Client: A tryptophan sits beside a patch of phenylalanines on the helical face of my target, an ECF-subfamily RNA polymerase sigma-70 factor from Actinomycetes. My starting design is a 64-residue helical minibinder.

Target: MRPDGAAARRFEQLFDAHYAELTRFAARRVGADVAADIVSSTFLVAWRRFAEIPADHPRAWLYATARGVIRNELRSRNRRDRLSAVAGVPDDARVEDHAGQVSEQLRVRAVLAQLSAIDQEVLRLTEWEGLDVTEAAAVLGCTRTAVKVRLHRARRRFAARLQADDNPGNQPTRRTALPSIVSEGSTRT

Starting binder: SDEEEKEEIKEDIEHLESFRDKLRKQLERLRKQPPSPENELFIRAIEKFIEKLEKEIEKLKKRL

Co-folded model of the target and the binder:
């Protein structure tokens, strides 16, 4: 007799509900090549620690866990690079495209990269991943009020930088969406 | 004691094997869909997760 059949079913439901969005999230942060390892590690952690997942906000728990898995992966890559005696400090490098073509997605990412790390993260969690304020507060480990304040400021700072980037004679007519653009480049930061 | 721990390990193995088999069926369905970059991303993620589940199952079996 299986005494934990209900828990196993709840885990499978959690996987089915969130696997696709977490896969897209990981791909945005670290690229398609690494995303599979991030997502698989995240759900293995979720399996091992299923009893610790809050029933009322499991989505935020999964995103926080995936962020931790990403951070550990990036730290591992930095250690391997140093031990290989090739310098090179991988960090959140800005995306620069010098092929004579600047897409709106690359421009948005370049502007976003000018903001502080916390401003970038609050914008990405809310605008790209679609977390609400309560979920973002849980992911960031702060209050809902702190998220509202940071989001308001981050939006204003982003808009100001985007507008300044537009003013060298280009067409600054439409500013409809903060980073609603799906991007492959930002998944590497 | 040890017999209770081994029974818990056996239950965990059964749950992981059942879920792995479900994922294999999902992978077969995804592979039949038209190719796309998003579909390929999902296929690779499920393949990698199956690999991790199989390694976890092997670790648990060694503890029996």

Consultant: Every structure and outcome here is a computed view of the interface, not a laboratory measurement. Each round is compared with the best design so far, the reference.

Client: Binder Lys22, in the first helix, forms salt bridges with target Glu12 and Asp16. Would K22L bind less well?

Consultant: No, it is predicted to bind about as well, so the reference stays. Leucine rests against target Glu12 without the charge pairing, suggesting those bridges are dispensable.

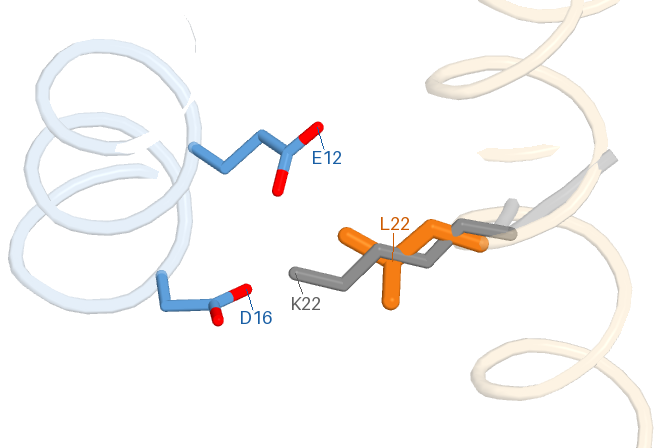
K22L beside target Glu12 and Asp16, with the old side chain gray, the new one orange and target residues blue. These views use one predicted model apiece and draw its polar contacts as dashes; the text follows the consensus of the predictions, so the two can differ.

Client: In the binder's second helix, Ala45 grazes target Thr23 and Ala36, while Lys52 pairs with target Asp37, touches Ser40 and hydrogen-bonds to Ser41. What's the effect of A45W with K52H?

Consultant: Strongly negative in the prediction, with no reliable placement of the binder. Tryptophan may not fit where alanine does, but either replacement could be responsible.

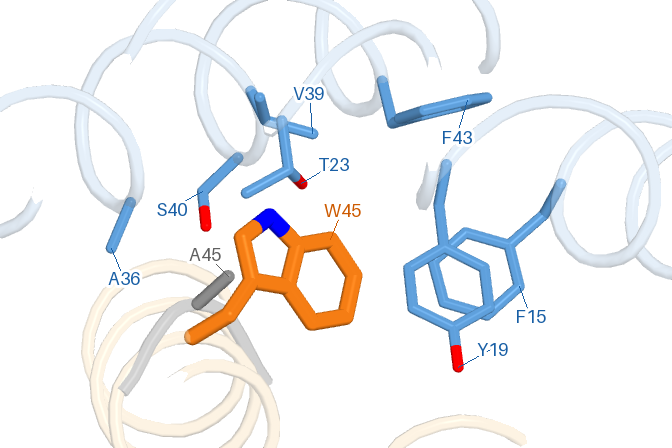
A45W among target Tyr19, Thr23, Ala36 and Ser40.

Client: Binder Phe19 lies against target Phe11, Glu12 and Phe15. Is binding lower or higher after F19E?

Consultant: Lower, as modelled. Glutamate keeps only the contact with target Phe11. It probably covers the aromatic patch poorly, and it brings negative charge near target Glu12.

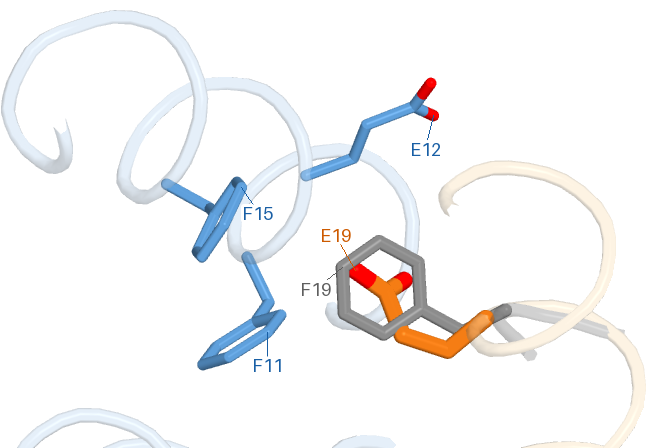
F19E with target Phe11, Glu12 and Phe15.

Client: Binder Asp12, in the first helix, has no steady target contact. Is binding lost with D12N?

Consultant: No, predicted binding improves, and D12N enters the reference. Asparagine removes a charge while keeping a similar shape, but it finds no steady partner either, so contacts don't explain the gain.

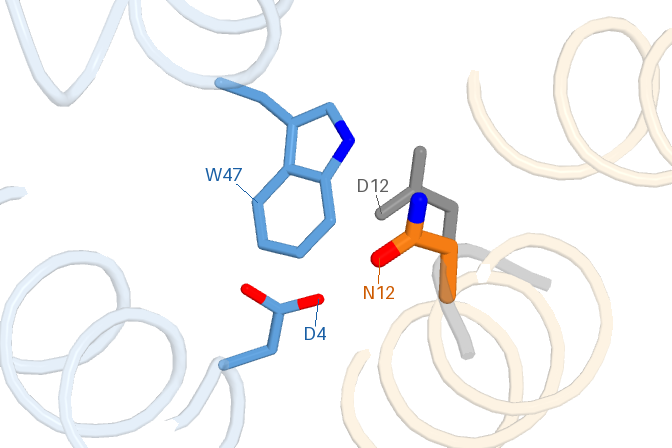
D12N with target Asp4 and Trp47.

Client: Binder Leu41, in the second helix, nestles against target Thr23, Ala27 and Ala32. Would L41Y bind less well?

Consultant: Yes, far less well in the prediction. Tyrosine keeps the target alanines but loses Thr23. Its long, rigid ring likely fits these small residues less snugly than leucine does.

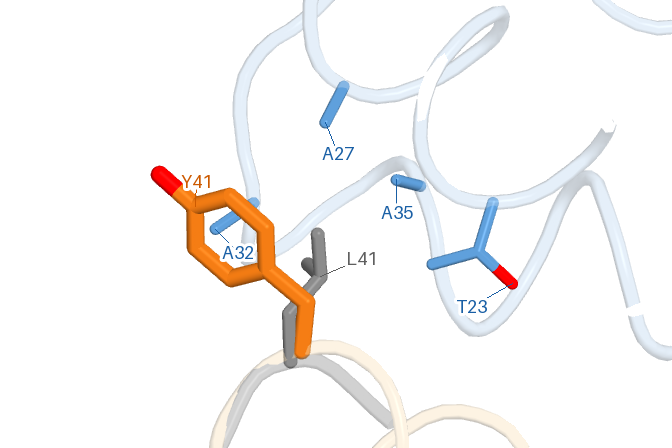
L41Y near target Thr23, Ala27 and Ala32.

Client: Binder Ile46 leans on target Tyr19. What's the effect of I46V?

Consultant: Neutral, as computed, so isoleucine stays. Valine still reaches the tyrosine, which suggests that isoleucine's extra carbon adds little.

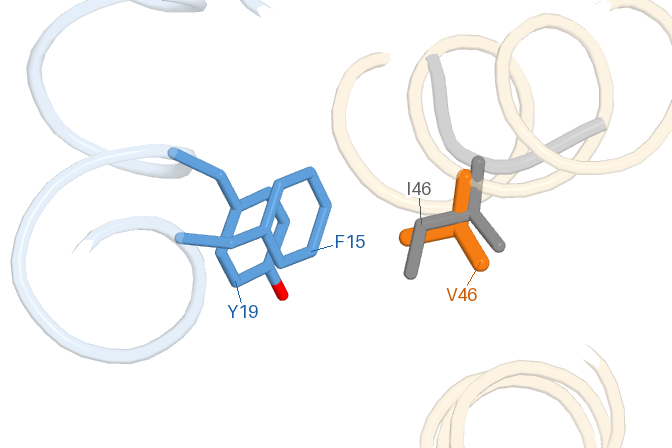
I46V with target Phe15 and Tyr19.

Client: Binder Asn12 has no steady partner, and Lys22 now pairs with target Glu12. Is binding lower or higher after N12F with K22R?

Consultant: Predicted binding is lower. Phenylalanine meets target Met1, Pro3, Ala8 and Trp47, and arginine bridges target Glu12 and Asp16. However, binder His15 loses target Asp4, and binder Lys48 loses target Asp37 and Ser40. The new contacts may shift the binder at the expense of existing ones, though neither replacement is isolated.

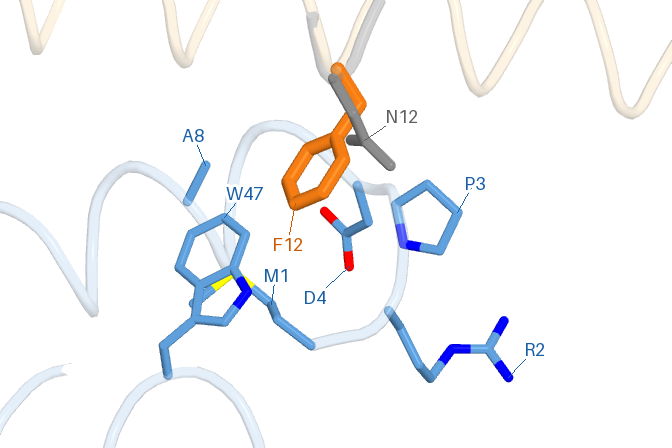
N12F near target Met1, Pro3, Ala8 and Trp47, with the old binder laid onto the new pose.

Client: Binder Leu23 touches target Phe15, and binder Leu41 covers target Thr23, Ala27 and Ala32. Is binding lost with L23F plus L41Y?

Consultant: Yes, predicted binding falls steeply, and no dependable arrangement emerges. L41Y is damaging alone and may account for this, leaving the effect of L23F unknown.

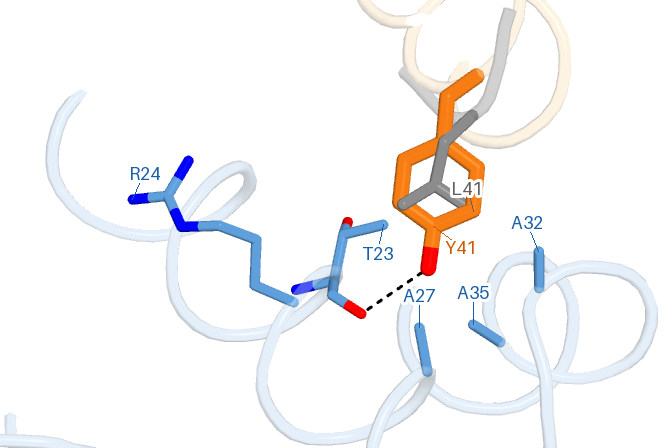
L41Y among target Thr23, Arg24, Ala27 and Ala32.

Client: Would L41T, a smaller replacement for that same leucine, bind less well than the reference?

Consultant: Yes, less well by prediction. Threonine touches target Thr23 and Ala32 but misses Ala27. Binder Ala45 gains target Ala36, while binder Gln26 loses its hydrogen bond to target Tyr19 and binder Lys48 leaves target Asp37 and Ser40. With tyrosine also worse, leucine's size and nonpolar surface seem to matter.

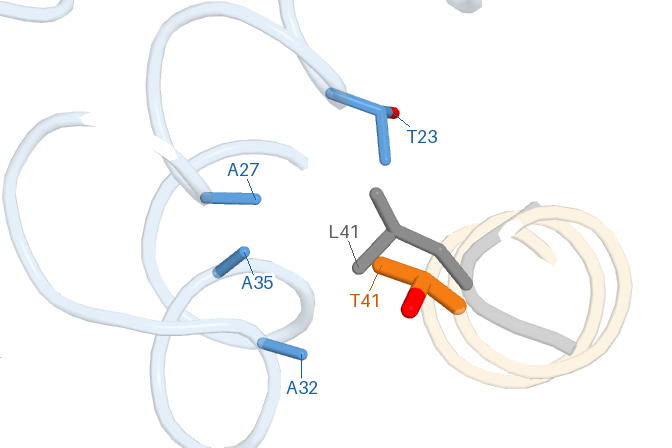
L41T beside target Thr23, Ala27 and Ala32.

Client: Neither Glu8 nor Asn12 in the binder holds a steady target contact. What's the effect of E8F with N12D?

Consultant: Strongly negative, as modelled. Neither new residue engages the target steadily, and binder His15 loses target Asp4. Undoing the helpful D12N plausibly contributes, but E8F may too, and the contacts hardly explain so large a drop.

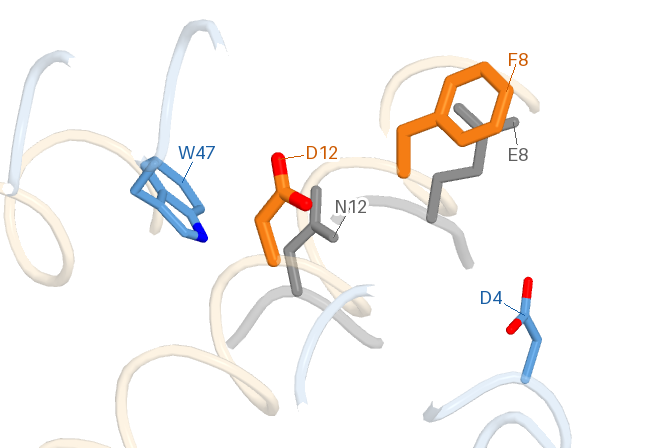
N12D and E8F with target Asp4 and Trp47.

Client: Binder His15 touches target Asp4 and Ala8, while binder Phe42 spreads over target Tyr19, Ala20, Thr23 and Arg24. Is binding lower or higher after H15N with F42D?

Consultant: Higher in the prediction, and both join D12N in the reference. Asparagine keeps target Ala8. Aspartate still touches target Tyr19 and forms a salt bridge with target Arg24, while binder Glu38 trades its bridge to that arginine for packing. An acid may suit the arginine's surroundings better than a ring does, but the smaller residue at binder position 15 could equally deserve credit.

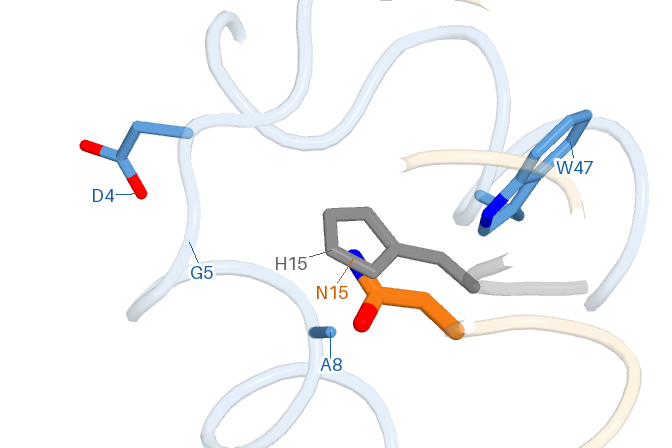
H15N with target Asp4, Gly5, Ala8 and Trp47.

Client: Binder Phe19 still covers target Phe11, Glu12 and Phe15, and binder Lys22 pairs with that glutamate. Is binding lost with F19W plus K22R?

Consultant: Yes, computed binding declines sharply. Tryptophan keeps the same partners, and arginine keeps the bridge but approaches the positive target Arg9. Binder Phe49 loses target Phe11, and binder Lys52 loses target Ser41. Extra bulk, charge repulsion or both could be responsible.

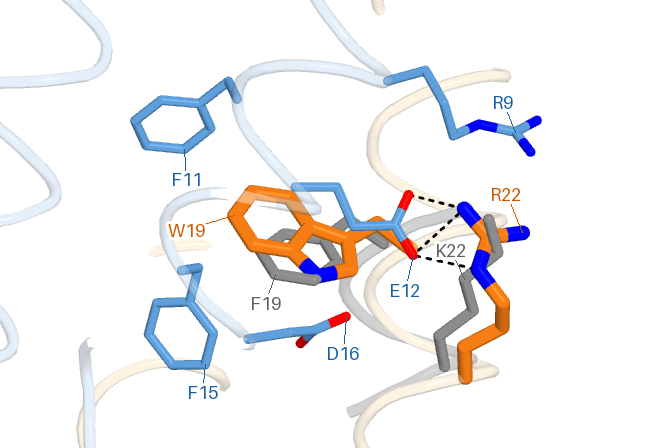
F19W and K22R near target Arg9, Phe11, Glu12 and Phe15.

Client: Binder Leu23 sits against target Phe15. Would L23V bind less well?

Consultant: Yes, weaker binding is expected. Valine still touches that ring and binder Gln26 settles against target Tyr19, but binder Phe49 loses target Phe11. The shorter side chain may unsettle packing across the aromatic patch, and valine also favors helices less than leucine.

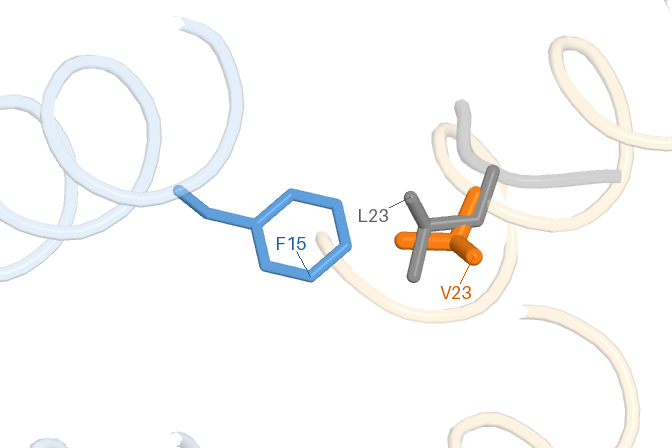
L23V beside target Phe15.

Client: Binder Ala45 only brushes target Thr23 and Ala36, whereas binder Phe49 contacts target Phe11, Phe15, Ser40 and Phe43. What's the effect of A45N with F49V?

Consultant: Strongly negative by prediction, leaving the binder's position uncertain. Removing the ring probably leaves a gap among the target's phenylalanines, though a larger, polar residue in alanine's place could also hurt.

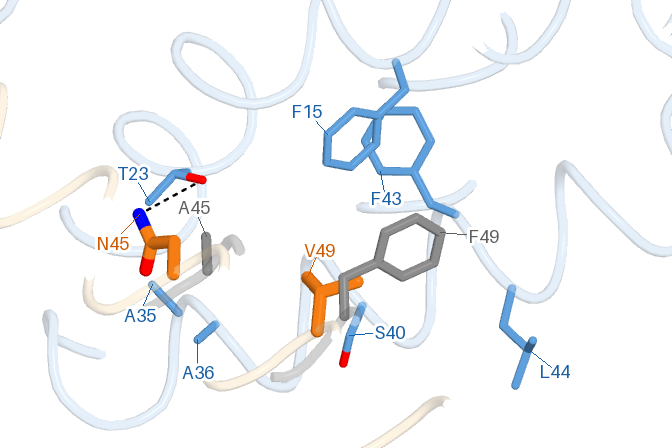
F49V and A45N among target Phe15, Thr23, Ala36, Ser40 and Phe43.

Client: Binder Asn12 now just skims target Pro3, and binder Lys25 has no steady partner. Is binding lower or higher after N12E with K25R?

Consultant: Neither; predicted binding is essentially the same, so the reference stays. Glutamate lies against target Arg2 and Trp47, forming a salt bridge with the former and a hydrogen bond with the latter. The new arginine finds no steady partner. Added contacts need not bring a gain, and negative charge alone seems not to explain aspartate's poorer showing here.

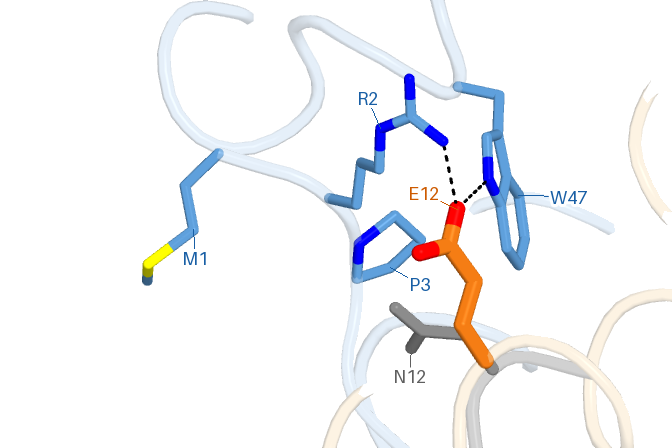
N12E with target Arg2, Pro3 and Trp47.

Client: Binder Lys22 still bridges to target Glu12. Is binding lost with K22H?

Consultant: No, it's preserved in the prediction, and lysine stays. Histidine touches target Glu12 and hydrogen-bonds to Asp16, while binder Leu41 loses target Thr23 and binder Phe49 loses target Phe11. As with leucine, this suggests the position needs no positive charge.

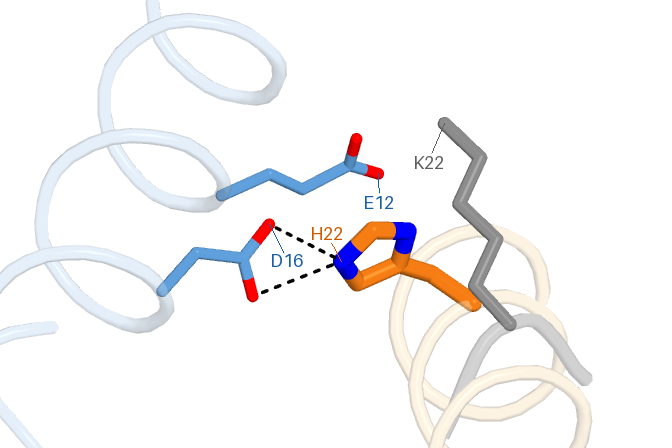
K22H beside target Glu12 and Asp16.

Client: Binder Asn15 rests on target Ala8. Would N15M bind less well?

Consultant: Yes, far less well, as modelled. Methionine keeps target Ala8 and adds Trp47, so its contacts don't explain the loss. A compact polar side chain may simply sit better here.

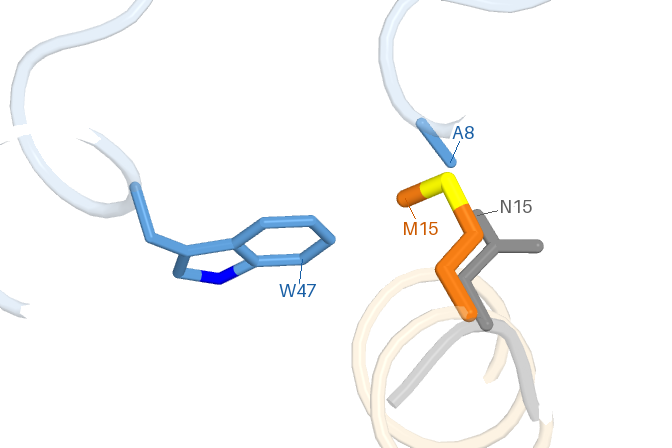
N15M with target Ala8 and Trp47.

Client: Which design is best overall?

Consultant: The one carrying D12N, H15N and F42D. It is predicted to bind far better than the start, with a confidently modelled interface.

Final binder: SDEEEKEEIKENIENLESFRDKLRKQLERLRKQPPSPENELDIRAIEKFIEKLEKEIEKLKKRL

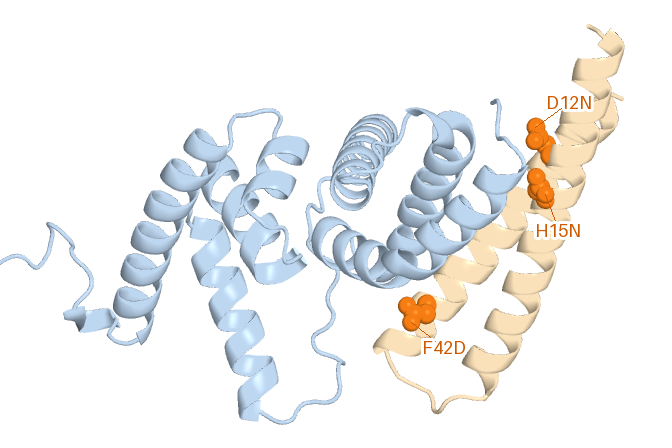
The final complex, with the target pale blue, the binder pale orange and side chains that differ from the start as orange spheres.

Client: What does this target want from a binder?

Consultant: The predictions favor a closely fitted nonpolar core: binder Phe19 and Leu23 against the target's phenylalanines, and binder Leu41 against target Thr23, Ala27 and Ala32. Binder Phe49 and a small Ala45 probably belong there too, though that evidence comes from paired replacements. Binder Leu16 covers target Trp47 but is never varied.

Around that core, they favor asparagine at binder position 12, with glutamate apparently tolerated, and binder Asn15 together with Asp42, which pairs with target Arg24. Binder position 22 accepts lysine, leucine or histidine, and position 46 isoleucine or valine.

They argue against charge at binder position 19, valine at 23, tyrosine or threonine at 41, aspartate at 12 and methionine at 15. Larger rings in the core look risky, and reaching for more contact with target Trp47 brings no predicted gain in these designs.